The surface covered by this nanobody, on a bacterial multidrug transporter, comprised a largely hydrophobic loop at the end of the target chain and the helices beside it.

Target sequence: MAKILITGTHGVEDPTKAGLTFIAAKGAKEAGHDVTISLLGDATILMKSAVRDSIVPVGLSPLKEIFQFSVDNKMPIFI

Starting nanobody: QVQLQESGGGLVQAGGSLRLSCTTSGLHVYVAVVSWFRQAPGEEREFVGAIDTEDGSTDYADSVKGRFTISRDNAKNTFYLQMNSLKTEDTAVYYCAATQSDRYYRVEDYSYWGQGTQVTVSS

Folding the sequences together gives this model.
Amino acid sequence: MAKILITGTHGVEDPTKAGLTFIAAKGAKEAGHDVTISLLGDATILMKSAVRDSIVPVGLSPLKEIFQFSVDNKMPIFI
Amino acid sequence: QVQLQESGGGLVQAGGSLRLSCTTSGLHVYVAVVSWFRQAPGEEREFVGAIDTEDGSTDYADSVKGRFTISRDNAKNTFYLQMNSLKTEDTAVYYCAATQSDRYYRVEDYSYWGQGTQVTVSS
């Protein structure tokens, strides 16, 4: 078990990288680690639910679903 | 860390009013909803009401609807619970709590809790 910080820096300008932040956090959590998420720069817009709900990364699940995993598993999201 | 501190509890006669405050600090962590819960002796915590931190919309338990109002003062990082027309069954320890989840009725969805403040309504 390790303590892992996942930092996201992309929002609406790069939907795939926005999604990958939360996918990486999910993977680390599923591996049994203590995961914290930090959103910086353009990623801070993801705090707006309307923005978050509109993002569907190419070839990945909708951002709202991946984000919900982080919420359901109580991973702190720093802004 | 998000820290929540309730204040304003006390003894009040039935039919009276009381205003609780929940002061928040450490808001660098995302919070979707702030809510009030209450717990009477020997009972589980029950939902009282919630406020969405993004748009300010509120929701209330049926037992308090029309009597209790939640509001927010962003300048003071404070949430309020205005309790009017108090009844003896409103006697409980009142808690404010914060969650990242859009689901706000369940105790288990809340990550951050205050210590509680006692409200006693005498007949």
């Amino acid at each position: 078990m390790a303590k892992i910080l996942i930092t996201g820096t992309h929002g609406v300008e790069d939907p795939t990288k926005a999604g990958l932040t939360f996918i990486a956090a999910k993977g680390a959590k599923e591996a049994g680690h203590d995961v914290t998420i930090s959103l910086l720069g353009d990623a801070t817009i993801l705090m707006k639910s309307a923005v978050r709900d509109s993002i569907v990364p190419v070839g990945l699940s909708p951002l709202k679903e991946i984000f919900q995993f982080s919420v359901d598993n109580k991973m702190p999201i720093f802004i | 860390q998000v820290q929540l501190q309730e204040s304003g509890g006390g003894l009040v006669q039935a039919g009276g009013s009381l205003r609780l405050s929940c002061t928040t600090s450490g808001l660098h962590v995302y919070v979707a909803v702030v809510s009030w819960f209450r717990q009477a002796p020997g009972e589980e915590r029950e939902f009282v009401g919630a406020i969405d931190t993004e748009d300010g919309s509120t929701d209330y338990a049926d037992s308090v609807k029309g009597r209790f109002t939640i509001s927010r003062d962003n300048a003071k990082n404070t949430f309020y619970l205005q309790m009017n027309s108090l009844k003896t069954e409103d006697t409980a320890v009142y808690y404010c709590a914060a969650t990242q989840s859009d689901r706000y009725y369940r105790v288990e969805d809340y990550s951050y809790w205050g210590q509680g403040t006692q409200v006693t309504v005498s007949s």

All structures, and the effect of every change, were inferred by computation rather than measured. Numbering is sequential along each chain, not by an antibody scheme.

In the starting binder, CDR1 residues H28 to Y30 lay along target I77 to I79. E54 of CDR2 hydrogen-bonded to target S49, and R103 of CDR3 formed a salt bridge with target D72. Each design was made from the best one so far, called the template. Below, changed residues are the binder's and their contact partners are the target's.

Design 1 was Y30W+E108D+Y110K+S111G. Y30 had rested against M47, F67 and I77, hydrogen-bonded to R52 and paired backbones with I77. In CDR3, the E108 backbone had bonded to K74, which Y110 and S111 grazed. The variant was predicted to lower affinity. It yielded no reliable pose, and no single change could be blamed.

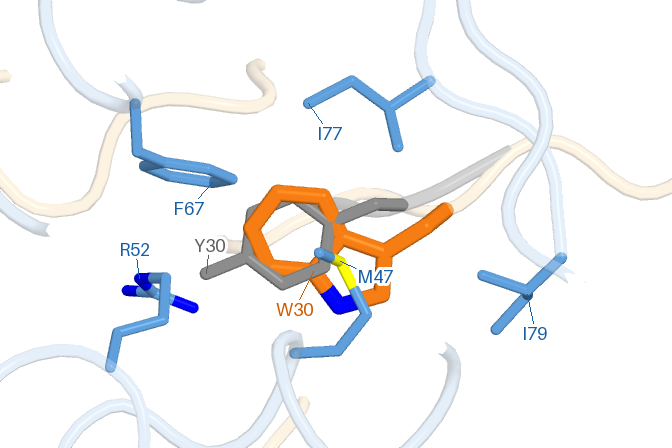
Y30W with target M47, R52, F67, I77 and I79, showing the old side chain in gray, the new in orange and the target residues in blue. These views use one predicted model apiece and draw its polar contacts as dashes; only those that persist from model to model count as bonds in the text.

Design 2, Y110F, removed the hydroxyl from a tyrosine that only brushed K74. Applied to the template, it was predicted to disfavor binding. The binder could not be placed with confidence. So marginal a contact did not explain the loss, although the hydroxyl may have helped to shape CDR3.

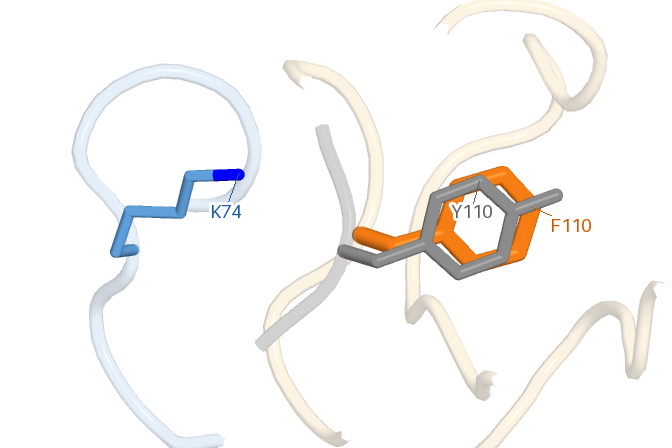
Y110F with target K74.

Design 3 was L27A+V31I+V33H+Q100L. The three CDR1 residues had lacked stable target contacts, whereas Q100 in CDR3 had touched V71 and I77 and hydrogen-bonded to the backbones of M75 and I77. The set amounted to a predicted upgrade to binding and became the template. A27 now lay against F78, and L100 kept only the V71 contact. The smaller alanine may have let CDR1 settle closer, and leucine plausibly suited the nonpolar valine, but neither change was isolated.

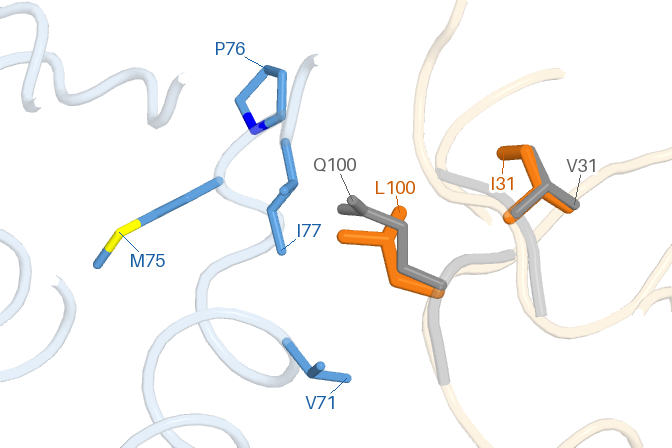
Q100L and V31I with target V71, M75, P76 and I77.

Design 4 was H28V+T99S+S101T+R106K. H28 had paired backbones with I79. In CDR3, S101 had skimmed V71, while T99 and R106 had no lasting partner. Relative to the template, the changes seemed to strongly disfavor modelled complex formation. No dependable pose emerged. The β-branched valine or threonine might have strained a loop, though the cause remained unresolved.

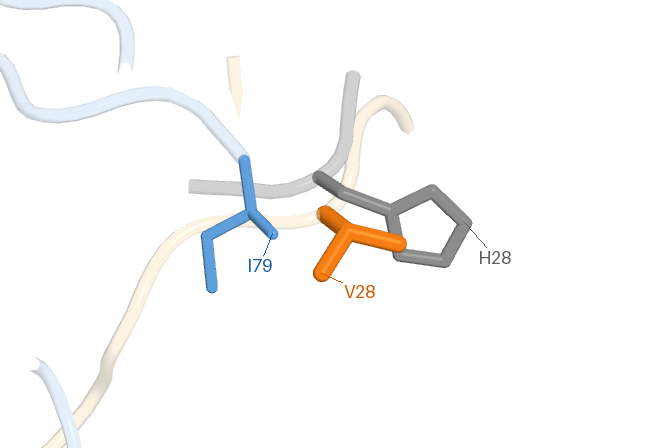
H28V with target I79.

Design 5 was Y30S+S101I+Y110Q. In this template, Y30 had touched I79 as well as its earlier partners, S101 had grazed V71, and the Y110 backbone had bonded to K74. The binder's predicted hold on the target loosened greatly, leaving its placement uncertain. Serine probably could not cover the hydrophobic patch beneath the ring of residue 30, but the CDR3 changes may also have contributed.

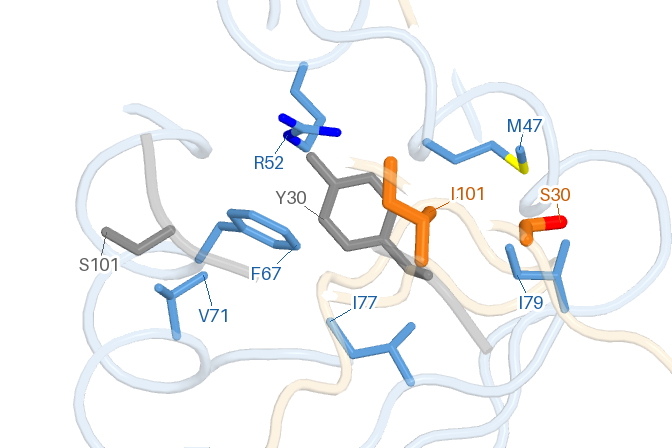
Y30S and S101I, laid onto the template's pose, with target M47, R52, F67, V71, I77 and I79.

Design 6, Y110E, placed an acid at a position whose backbone had bonded to K74. It was computed to be strongly affinity-lowering and gave no trustworthy pose. Because a backbone bond requires no particular side chain, this result, together with Y110F, suggested that the tyrosine supported the conformation of CDR3.

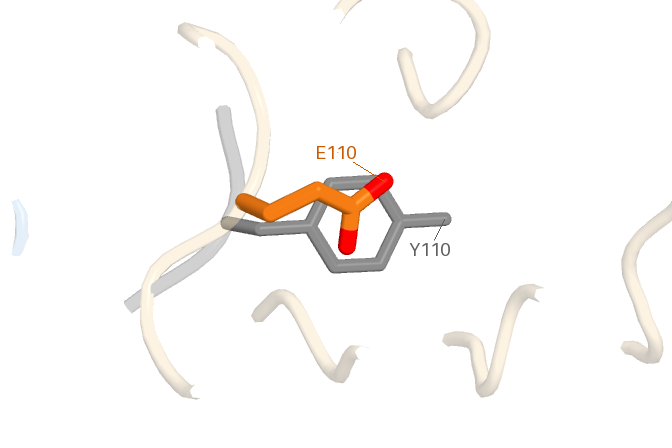
Y110E, with no target residue near enough to be drawn.

Design 7 was V29R+Y30D+E54Q+Y112A. V29 had leaned on F78, Y30 had covered the patch around F67, E54 had bonded to S49, and Y112 in CDR3 had brushed P76. On the template, these changes were predicted to disfavor binding heavily. No contacts could be reliably assigned. Burying aspartate against nonpolar side chains was one likely cost.

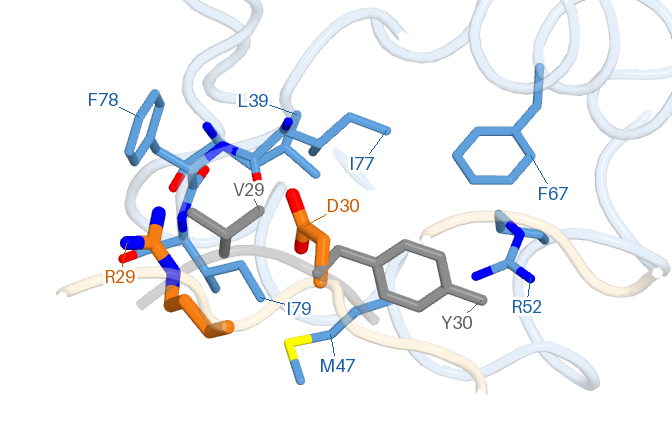
Y30D and V29R, laid onto the template's pose, with target residues including M47, R52, F67, I77 and F78.

Design 8 was Y30F+L100Q+Y110W. Y30 had combined hydrophobic contacts with its bond to R52, L100 had met V71, and the Y110 backbone had bonded to K74. The result was a large downgrade in predicted binding, without a credible pose. The earlier single changes at position 110 made Y110W a suspect, although it was not tested alone.

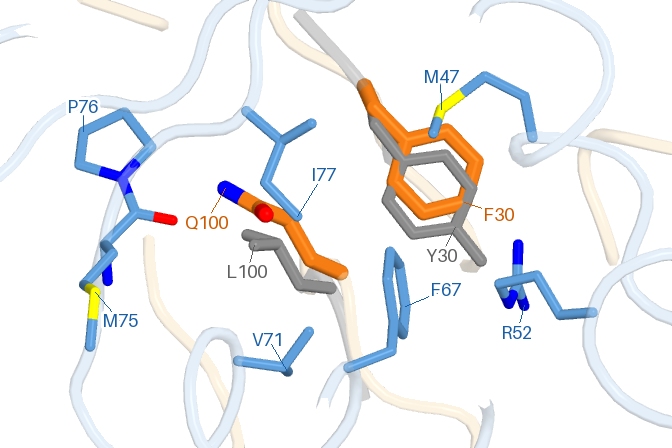
Y30F and L100Q with target residues including M47, R52, F67, V71 and I77.

Design 9 was A27L+A32L+D52N+L100Q. A27 had touched F78 and L100 had touched V71, while A32 in CDR1 and D52 in CDR2 had no stable partners. Compared with the template, the set appeared to disfavor computed complex formation. L27 lost F78, whereas Q100 kept V71 and regained its bonds to the M75 and I77 backbones. Those bonds apparently did not offset the combined cost of the changes.

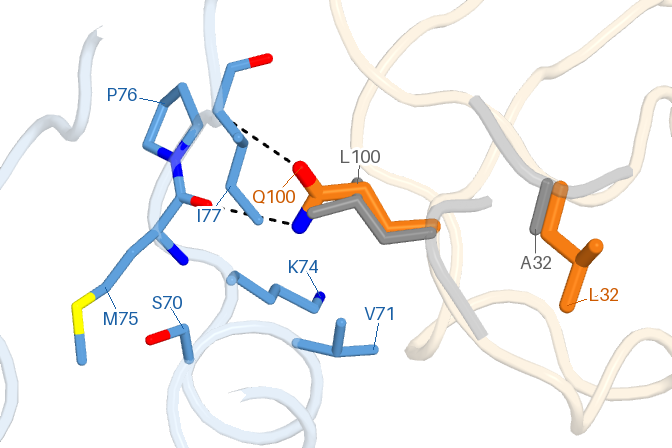
L100Q and A32L with target residues including V71, M75 and I77.

Design 10, L100F, enlarged the side chain that had rested on V71. The modelled hold on the target loosened sharply, and no well-defined complex remained. Since phenylalanine is also hydrophobic, the likely problem was the size or shape of its rigid ring.

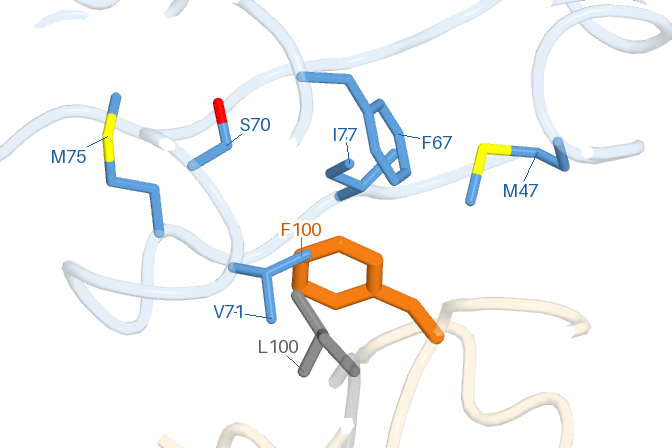
L100F with target M47, F67, S70, V71, M75 and I77.

Design 11 was E54N+L100G+Y110K. E54 had bonded to the side chain and backbone of S49, L100 had contacted V71, and the Y110 backbone had bonded to K74. The variant was predicted to lower affinity greatly and could not be reliably positioned. Asparagine may have fallen short of S49, glycine offered V71 no side chain, and lysine may have unsettled CDR3.

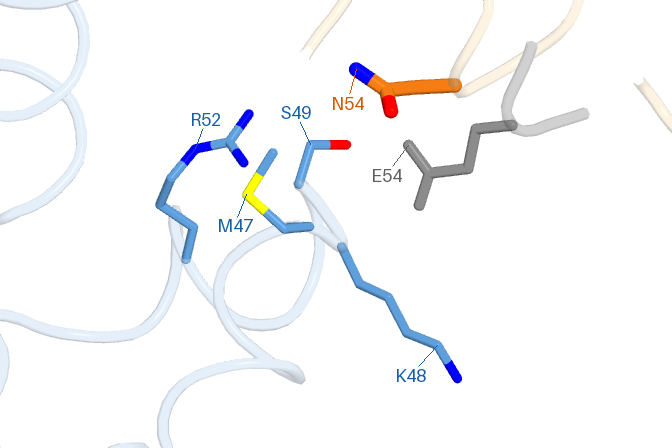
E54N with target M47, K48, S49 and R52.

Design 12, T53E, altered a CDR2 residue with no persistent target contact. Applied to the template, it was predicted to favor binding and was carried forward. E53 also lacked a stable partner, so contacts did not explain the gain. Longer-range attraction to target K48 and R52 was one possibility.

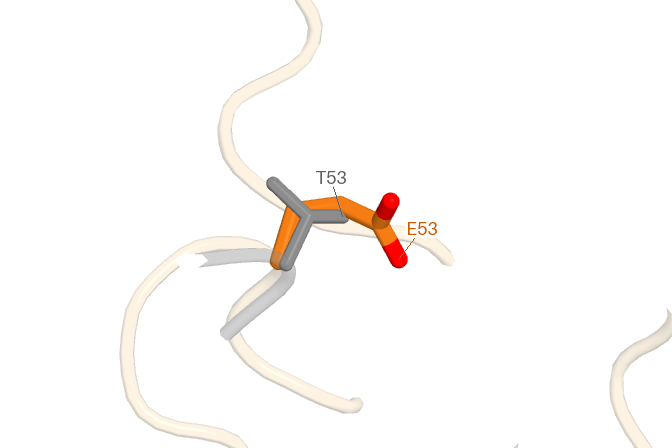
T53E, with no target residue near enough to be drawn.

Design 13 was Y30S+L100W+D109Y+Y110H. Y30 had covered the hydrophobic patch and L100 had met V71, while D109 and Y110 only skimmed K74 in this template. The combination represented a major downgrade in expected binding. Its pose was uncertain, but removing the ring at position 30 and crowding position 100 were both plausible penalties.

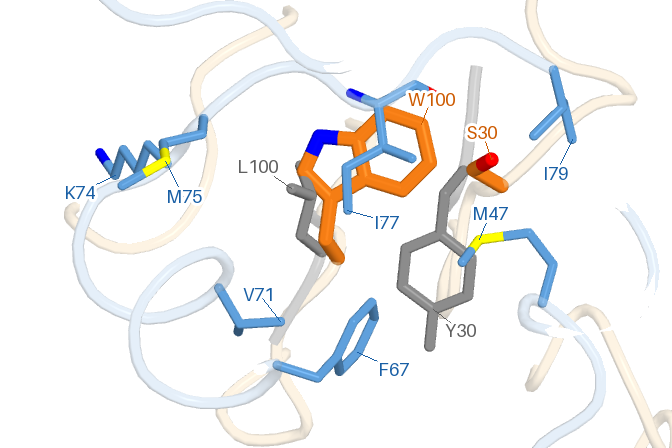
L100W and Y30S, laid onto the template's pose, with target residues including M47, F67, V71 and I77.

Design 14, Y112T, replaced a CDR3 ring that had lightly touched P76. Relative to the template, it seemed to disfavor modelled complex formation. T112 had no stable partner, although binder E54 gained contact with target K48, and binder L100 with target K74. These contacts did not explain the decline, which might have reflected lost support for CDR3.

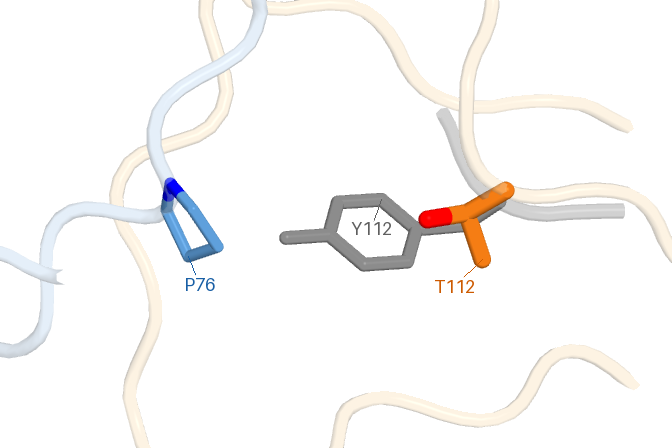
Y112T with target P76.

Design 15, Y30N, put a small amide in place of the tyrosine that had contacted M47, F67, I77 and R52. The binder's predicted hold weakened greatly, and no convincing pose was found. Asparagine was probably too short and polar for the hydrophobic patch.

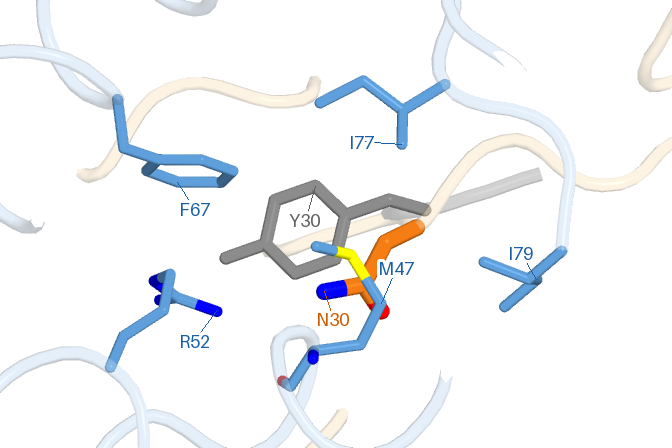
Y30N, laid onto the template's pose, with target M47, R52, F67, I77 and I79.

Design 16 was H28K+V29E+Y30F. H28 had paired backbones with I79, V29 had leaned on F78, and Y30 had covered the patch while bonding to R52. The variant was predicted to enhance affinity and was retained. K28 preserved the backbone pairing, and E29 still lay against F78. F30 kept M47, F67 and I77, including the backbone bond, but lost R52. The ring therefore appeared to matter more than the hydroxyl, although the gain could not be assigned to one change.

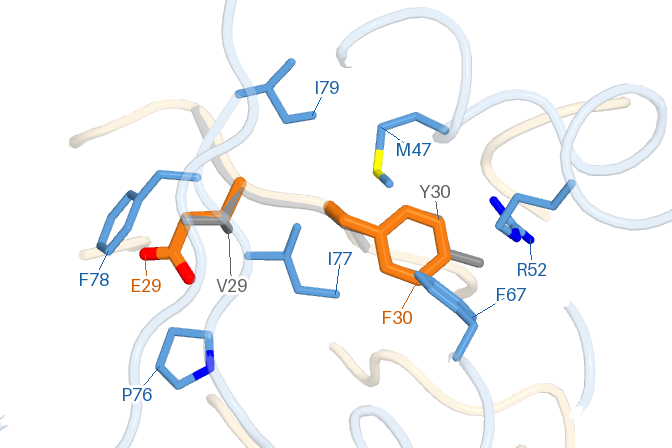
Y30F and V29E with target residues including M47, R52, F67, I77 and F78.

Design 16 was the best overall, with predicted binding far better than that of the starting nanobody and a confidently modelled interface. It carried L27A+H28K+V29E+Y30F+V31I+V33H+T53E+Q100L.

Final nanobody: QVQLQESGGGLVQAGGSLRLSCTTSGAKEFIAHVSWFRQAPGEEREFVGAIDEEDGSTDYADSVKGRFTISRDNAKNTFYLQMNSLKTEDTAVYYCAATLSDRYYRVEDYSYWGQGTQVTVSS

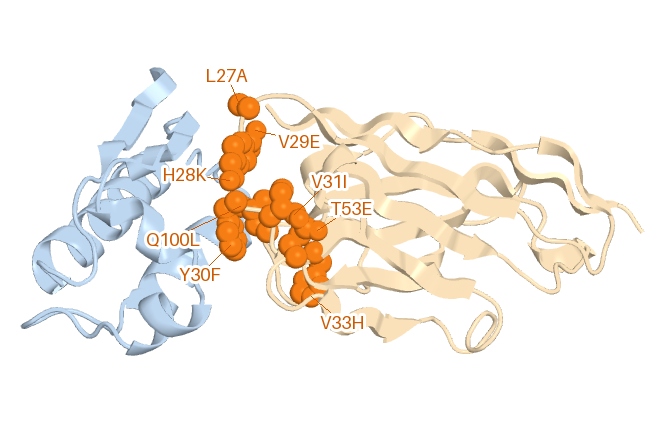
The final complex, with the target in pale blue, the binder in pale orange and side chains that differ from the start as orange spheres.

The predictions favored a binder whose CDR1 paired its backbone with target I77 and I79 and set phenylalanine or tyrosine at position 30 against target M47, F67 and I77. Binder positions 28 and 29 tolerated lysine and glutamate, and alanine at 27 met target F78. In CDR2, the preferred design had glutamate at 53 and kept E54 for target S49. In CDR3, it placed leucine at 100 against target V71, R103 opposite target D72, and the backbones of E108 and Y110 beside target K74. The predictions argued against small polar residues at 30, bulky aromatics at 100, and replacing Y110 or Y112, however little those two side chains touched the target.